# Designing a nanobody against NADH dehydrogenase assembly factor 3

The surface this nanobody covers has three parts: a stretch of β-strand, a neighboring helix and some flanking loops. It belongs to NADH dehydrogenase [ubiquinone] 1 alpha subcomplex assembly factor 3, from an Alphaproteobacteria bacterium. Structures and binding changes alike are computed here, and none is measured.

Target: MMEIDERDDPRLPLVKGYGPDHFTLAGVRVEGAVLVLPEGWVRLGPLSLDEVGPAHLEALQEADPPIDLLLLGTGARWQEIPSSIARLLKTMDVRAESMASAAAARTFNVLLLEDRRVACLLLPVGDLPSQ

Starting nanobody: QVQLQESGGGLVQAGGSLRLSCTYSGQGAGGQNMGWFRQAPGKERETVATIGPFDGGTQYADAVKGRFTISRDNAKDTVYLEMNSLKPEDTAVYYCASVLIITPDGAYDNWGQGTQVTVSS

Folding the sequences together gives this model.
Amino acid sequence: MMEIDERDDPRLPLVKGYGPDHFTLAGVRVEGAVLVLPEGWVRLGPLSLDEVGPAHLEALQEADPPIDLLLLGTGARWQEIPSSIARLLKTMDVRAESMASAAAARTFNVLLLEDRRVACLLLPVGDLPSQ
Amino acid sequence: QVQLQESGGGLVQAGGSLRLSCTYSGQGAGGQNMGWFRQAPGKERETVATIGPFDGGTQYADAVKGRFTISRDNAKDTVYLEMNSLKPEDTAVYYCASVLIITPDGAYDNWGQGTQVTVSS
Repeated sequence: MMEIDERDDPRLPLVKGYGPDHFTLAGVRVEGAVLVLPEGWVRLGPLSLDEVGPAHLEALQEADPPIDLLLLGTGARWQEIPSSIARLLKTMDVRAESMASAAAARTFNVLLLEDRRVACLLLPVGDLPSQ
Repeated sequence: QVQLQESGGGLVQAGGSLRLSCTYSGQGAGGQNMGWFRQAPGKERETVATIGPFDGGTQYADAVKGRFTISRDNAKDTVYLEMNSLKPEDTAVYYCASVLIITPDGAYDNWGQGTQVTVSS
């Protein structure tokens, strides 16, 4: 299990660590993929990058104040943003950047602590959901 | 507004099994995080099990791991709690709740009215 050790603010959903199949958000273990917003998170469960669709991004669309940047954590290594996801985010007026999940989590924490309206969608680093 | 209705509570002998159901309705309900919570008399409400909108993102309280299973069927607009190997200390009112975004304080926005589970020894 890898730790992302940050100064604590227990009211913020900081990504504190991760393992092959989970993330630790504000001290809570969350298995599978997760969408993290400034207010908290949505559990996405087993999910591969090519399965991400409108239902998984619903909380971004409902966010108030709006989210202006999504960090897409693509797992253990960087992968390109699928065109379907890019199209969805454009309709929501949300910019997107992809990176490995560990990097996305660290960048999310920095931006969240700077009071940015940022979100991250984090795929687990171990492997693609196979179930 | 999401609305939640629990059912399936009742009286059961220790070691027995019970299945709770929570039907949900309202715009956006299928996309929400759901959970089962319980409150025994004189105690604070506690989390029993939670599940994300995409079946497979589950969590359980330590006291119920291996005995309880949460599951979700969006086609039937229902969340289930299968309770096995029931103990008298499982006696409580069980509540279904939902929230779009799980906050670090664990607050849920929408609550059912609760269903009584009583486990006799």

Numbering runs sequentially along each chain and follows no antibody scheme. At the outset, the binder's CDR2 loop meets target V42, R43, L44, A55 and H56. Its CDR3 lies along the strand at target W41, reaching E62 on the helix and the loops around R11 and A26.

Every substitution is in the binder, and each candidate is built on and compared with the incumbent, the best design so far.

## I101R and P104K

Upon I101R and P104K, the complex is predicted to form far less readily. Binder I101 had nestled among target L37, E39, G40, W41 and A59, while P104 lay against R11, P13, A26 and W41. The candidate cannot be placed reliably. Long, charged side chains plausibly suit these largely nonpolar contacts poorly, though either could be responsible.

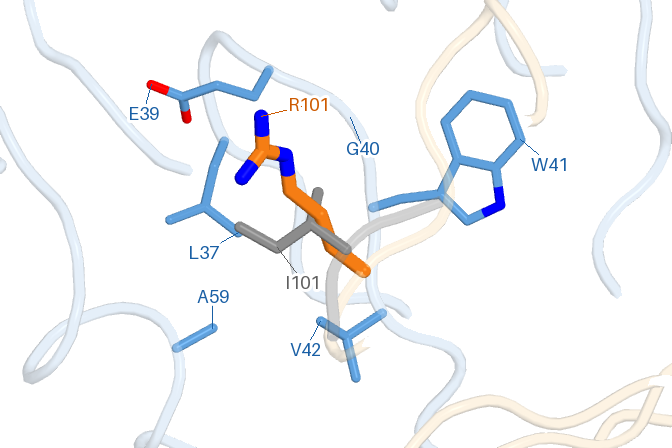
I101R laid onto the earlier pose near target L37, W41 and A59, with the old side chain gray, the new one orange and target residues blue. These views use one predicted model apiece and draw its polar contacts as dashes; the text goes by what most predictions agree on, which may be fewer bonds.

## G28P and I102R

With G28P and I102R, the binder is expected to bind far more weakly than the incumbent. Binder G28 only grazed target E58, but I102 made a backbone-to-backbone hydrogen bond with target W41 and rested against W41 and R43. No dependable pose emerges. The new arginine may repel target R43, or the proline may distort CDR1.

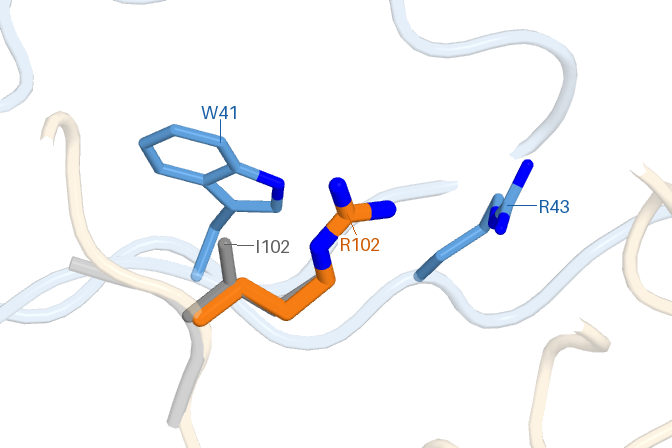
I102R beside target W41 and R43.

## L100R and I101L

Versus the incumbent, the candidate with L100R and I101L binds better in the prediction. Binder L100 merely leaned on target E62, whereas arginine forms a salt bridge with it and contacts A59. L101 keeps the old contacts except A59, and binder N33 gains a hydrogen bond to the backbone of target W41. Charge pairing is the likeliest benefit, although it is not isolated. This candidate becomes the incumbent.

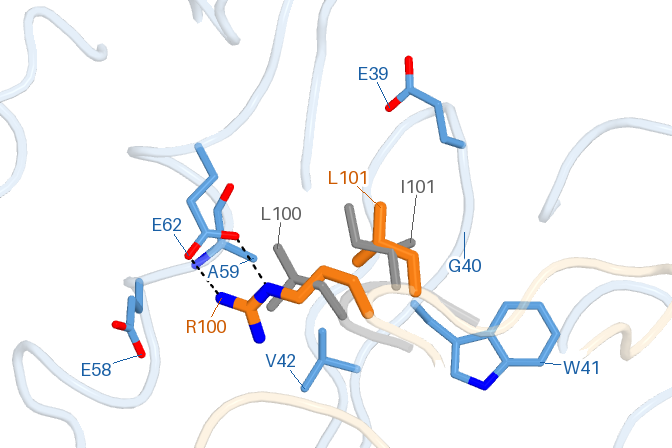
L100R and I101L near target W41, A59 and E62.

## G52E and L101I

The G52E and L101I candidate loses on predicted affinity. Binder E52 makes a salt bridge with target R43, which glycine hardly reached, and I101 touches the same residues as leucine did. However, binder N33 loses its hydrogen bonds to the backbone of target W41 and R43, and binder P53 leaves target V42. The new salt bridge apparently fails to repay these losses.

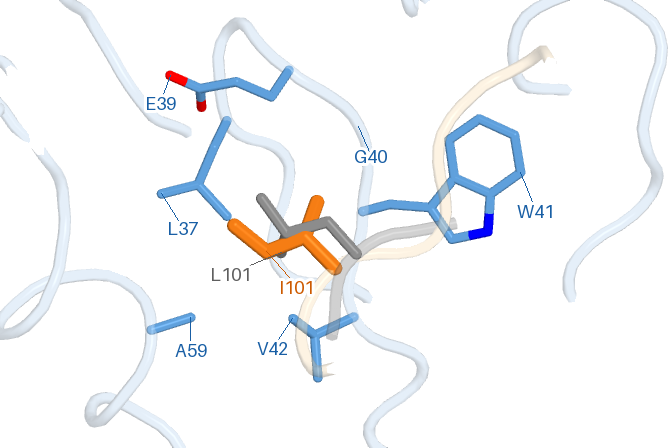
L101I among target L37, E39, G40 and W41.

## G56Y, G57S and R100N

Upon G56Y, G57S and R100N, the modelled complex forms less readily. Binder Y56 covers target G45 and P46, which glycine only brushed. S57 keeps the backbone hydrogen bond to target R43 and adds contact with L44. Binder N100, short and neutral, gives up target A59 and the E62 salt bridge, which probably outweighs the added contact in CDR2.

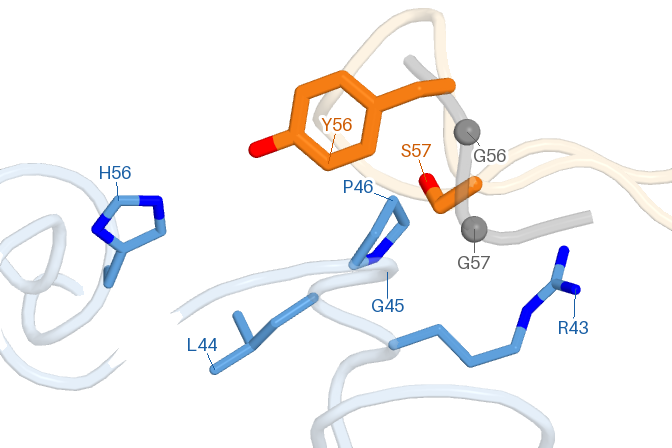
G56Y and G57S beside target R43, L44, G45 and P46.

## P53A, F54T and R100S

Carrying P53A, F54T and R100S, the binder is predicted to bind far more weakly, and its placement becomes uncertain. Binder P53 had rested on target V42, F54 on L44, A55 and H56, and R100 had paired with E62. All three replacements are smaller, so the candidate presumably sheds nonpolar contact and a salt bridge at once.

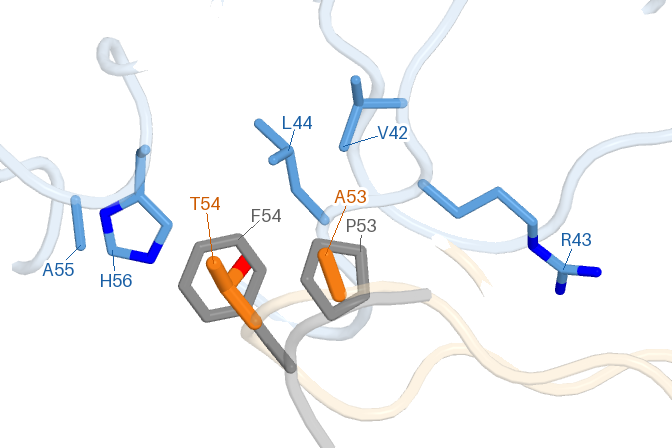
P53A and F54T laid onto the earlier pose near target V42, L44, A55 and H56.

## N33P and R100L

Versus the incumbent, N33P with R100L is computed to bind far worse, and no trustworthy pose results. Proline lacks the amide side chain with which binder N33 could bond to the backbone of target W41 and R43, and leucine cannot form a salt bridge with target E62. The starting design managed with L100, so suspicion falls on the proline or the combination.

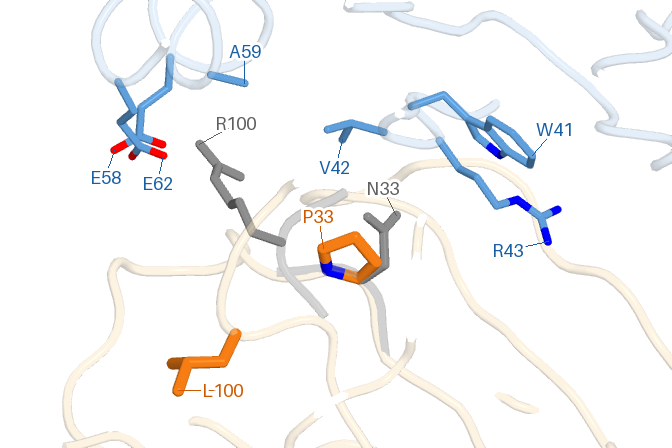
N33P and R100L laid onto the earlier pose near target W41, R43 and E62.

## F54W and P104L

The F54W and P104L candidate falls behind on predicted affinity. Binder W54 keeps target A55 and H56 but loses L44. L104 retains proline's contacts with target R11, L12 and A26 and adds W41, while binder N33 loses its bonds to the target backbone. The bulkier side chains may nudge the binder away from its fit along the strand.

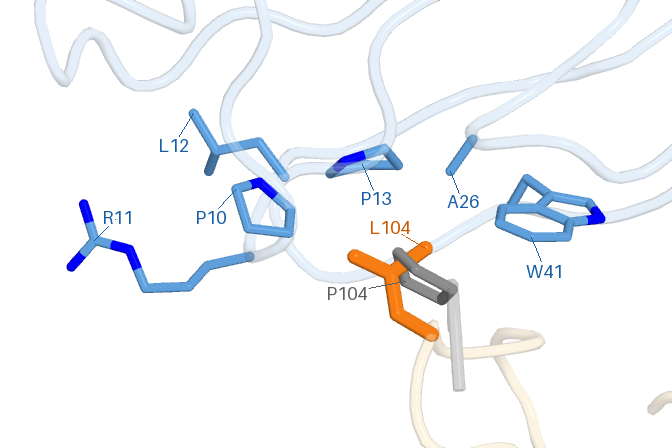
P104L near target R11, L12, A26 and W41.

## T103S and P104V

Upon T103S and P104V, the complex is expected to form about as readily. Binder position 103 only skims target E39, G40 and W41 with either residue, and V104 trades target L12 for P13. Binder L101 gains target V42, while binder N33 and Q59 lose hydrogen bonds to the target backbone. These modest substitutions seem tolerated, and the N33 bonds look dispensable here. The incumbent stays.

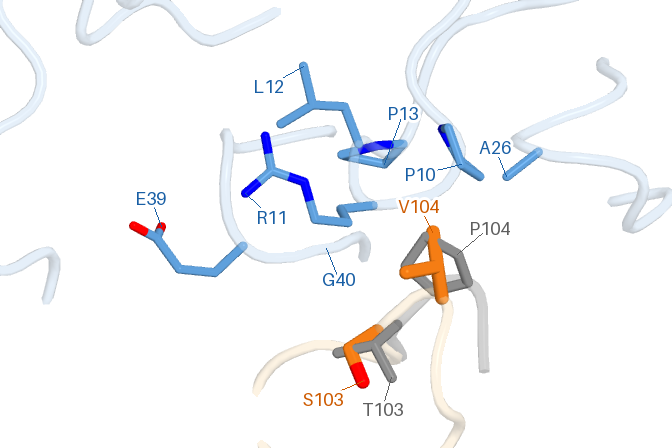
T103S and P104V near target R11, P13, A26 and E39.

## G31R and G57A

With G31R and G57A, the binder is predicted to bind more strongly. Binder G31 had no stable contact, but arginine reaches the target helix and forms salt bridges with E58 and E62. A57 keeps its backbone hydrogen bond to target R43 and now also rests against that residue. Binder N33 loses its bond to target W41, and L101 leaves target L37. More positive charge facing the acidic helix is a plausible reason for the gain. Both substitutions are carried forward.

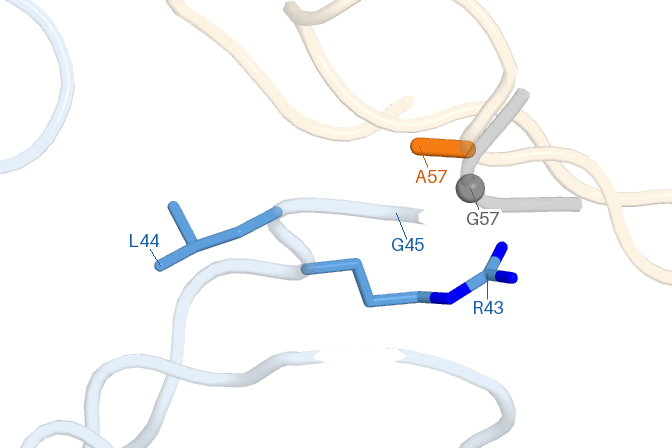
G57A beside target R43, L44 and G45.

## R31N and L101W

Versus the incumbent, R31N with L101W binds worse in the model. Binder N31 offers target E58 a hydrogen bond in place of the salt bridges to E58 and E62. W101 spreads across target L37, E39, G40 and E62, where leucine now touched just G40. The wider contact apparently does not make up for the lost charge, though the large ring could itself be a burden.

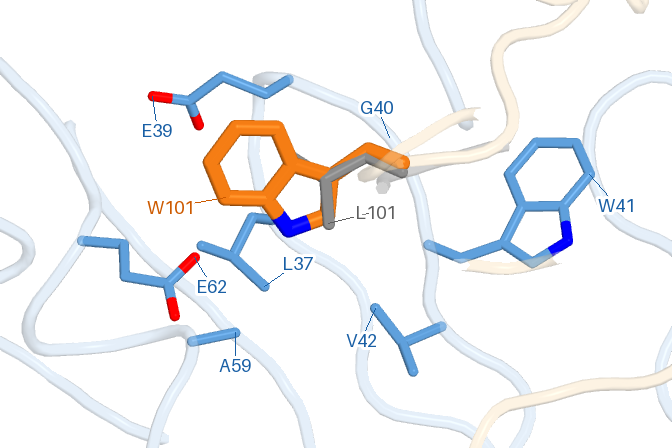
L101W near target L37, E39, G40 and E62.

## R100W and I102F

The R100W and I102F candidate loses on computed affinity. Binder W100 touches and hydrogen-bonds to target E62, but the salt bridge is gone. F102 preserves the backbone bond to target W41 and the contacts with W41 and R43, and binder Q59 gains contact with R43. Since position 102 keeps its partners, the missing charge is the likelier cause.

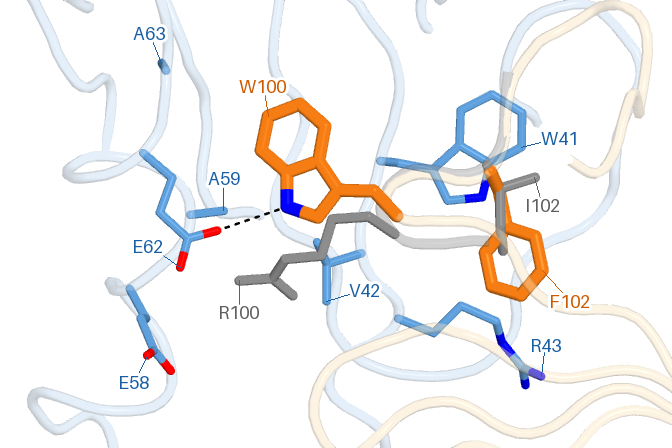
R100W and I102F near target W41, R43 and E62.

## R31Y, G52R and R100E

Upon R31Y, G52R and R100E, the complex is predicted to form far less readily. The binder shifts: Y31 leaves target E58 and E62 for A26, V28 and W41, and E100 pairs with target R43 instead of E62. Binder position 52, formerly grazing target R43, now grazes E39 and D64. Binder T50 and A57 lose their bonds to target R43, and P53 leaves V42. The new charges probably conflict with the original pose, where E100 would face an acid and R52 a base.

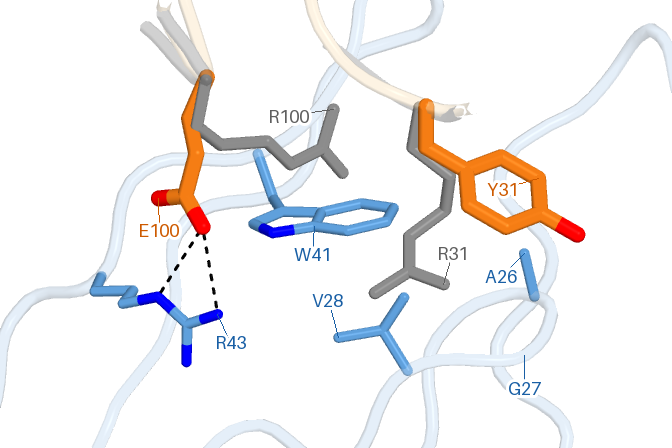
R31Y and R100E near target A26, V28, W41 and R43, with the old binder laid onto the new pose.

## I51Q, G52N and L101I

With I51Q, G52N and L101I, the binder is expected to bind more strongly. Binder position 51 gives up its faint contact with target R43, but N52, unlike glycine, settles against R43 and hydrogen-bonds to its backbone. I101 extends from target G40 to L37, E39, W41 and A59. Binder D55 gains a salt bridge with target R43 and contact with G45, and F54 gains V42. These replace the bonds from binder T50 and A57 to R43 and the contact of P53 with V42.

L101I also appeared in a weaker candidate alongside G52E, so its value may depend on context. All three substitutions enter the incumbent.

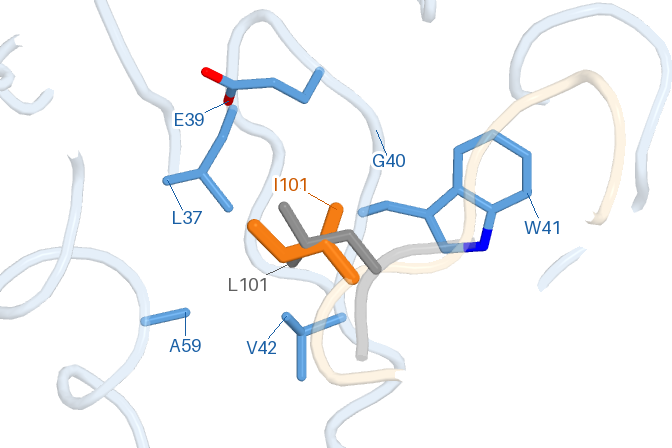
L101I among target L37, E39, G40, W41 and A59.

## A57S, R100N and I102N

Versus the incumbent, A57S with R100N and I102N is modelled to bind far worse. Binder S57 hydrogen-bonds to target R43, which alanine now only brushed, and N102 keeps its hold on target W41 while adding a bond to its backbone. But N100 loses the salt bridges to target E58 and E62, and binder I101 slips from L37 and E39. The extra hydrogen bonds seem a poor exchange for charge pairing and nonpolar bulk.

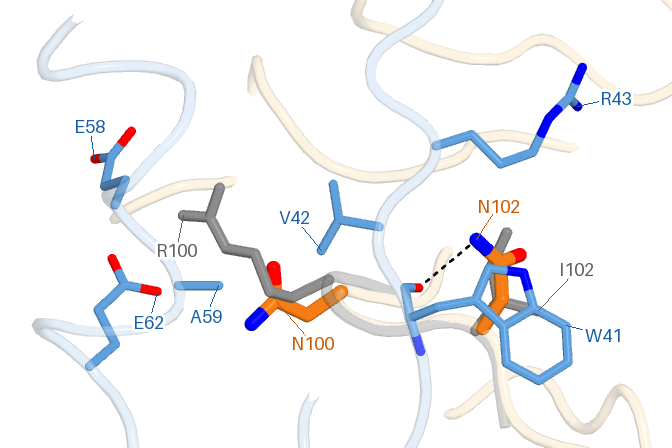
R100N and I102N near target W41, E58 and E62.

## The final design

The best design overall differs from the start by G31R, I51Q, G52N, G57A and L100R, with position 101 back to isoleucine. Its interface is modelled with confidence, and it is predicted to bind far better than the start.

Final nanobody: QVQLQESGGGLVQAGGSLRLSCTYSGQGAGRQNMGWFRQAPGKERETVATQNPFDGATQYADAVKGRFTISRDNAKDTVYLEMNSLKPEDTAVYYCASVRIITPDGAYDNWGQGTQVTVSS

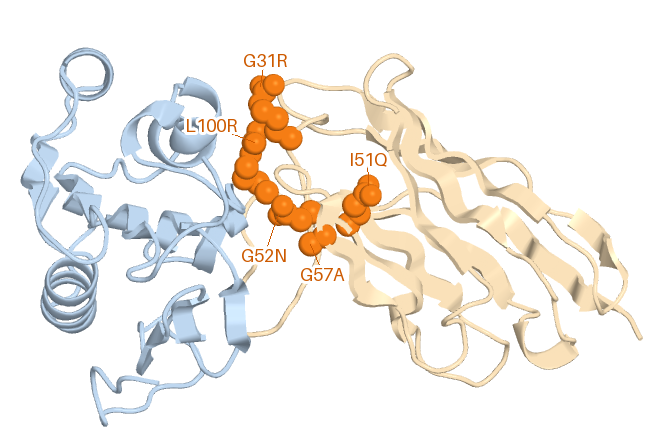
The whole final complex, with the target pale blue, the binder pale orange and side chains that differ from the start as orange spheres.

## What this target wants from a binder

The substitutions always came in groups, so advice on any single position is an inference. On the helix, the predictions favor positive charge: binder R31 pairs with target E58, and R100 with E58 and E62. Every candidate that replaced either arginine fared worse.

Along the strand, they favor aliphatic side chains at binder positions 101 and 102. I101 covers target L37, E39 to W41 and A59, and I102 pairs its backbone with W41. In CDR2, binder N52 bonds to the backbone of target R43, D55 answers that arginine's charge, and F54 covers V42, L44, A55 and H56. Beside target R11 and A26, a compact nonpolar residue such as proline or valine suits binder position 104.

The predictions argue against positive charge at binder positions 52, 101, 102 and 104, an acid at 100, proline at 28 or 33, and shrinking or enlarging F54. Above all, they discourage giving up the salt bridges to the helix in return for more contact elsewhere.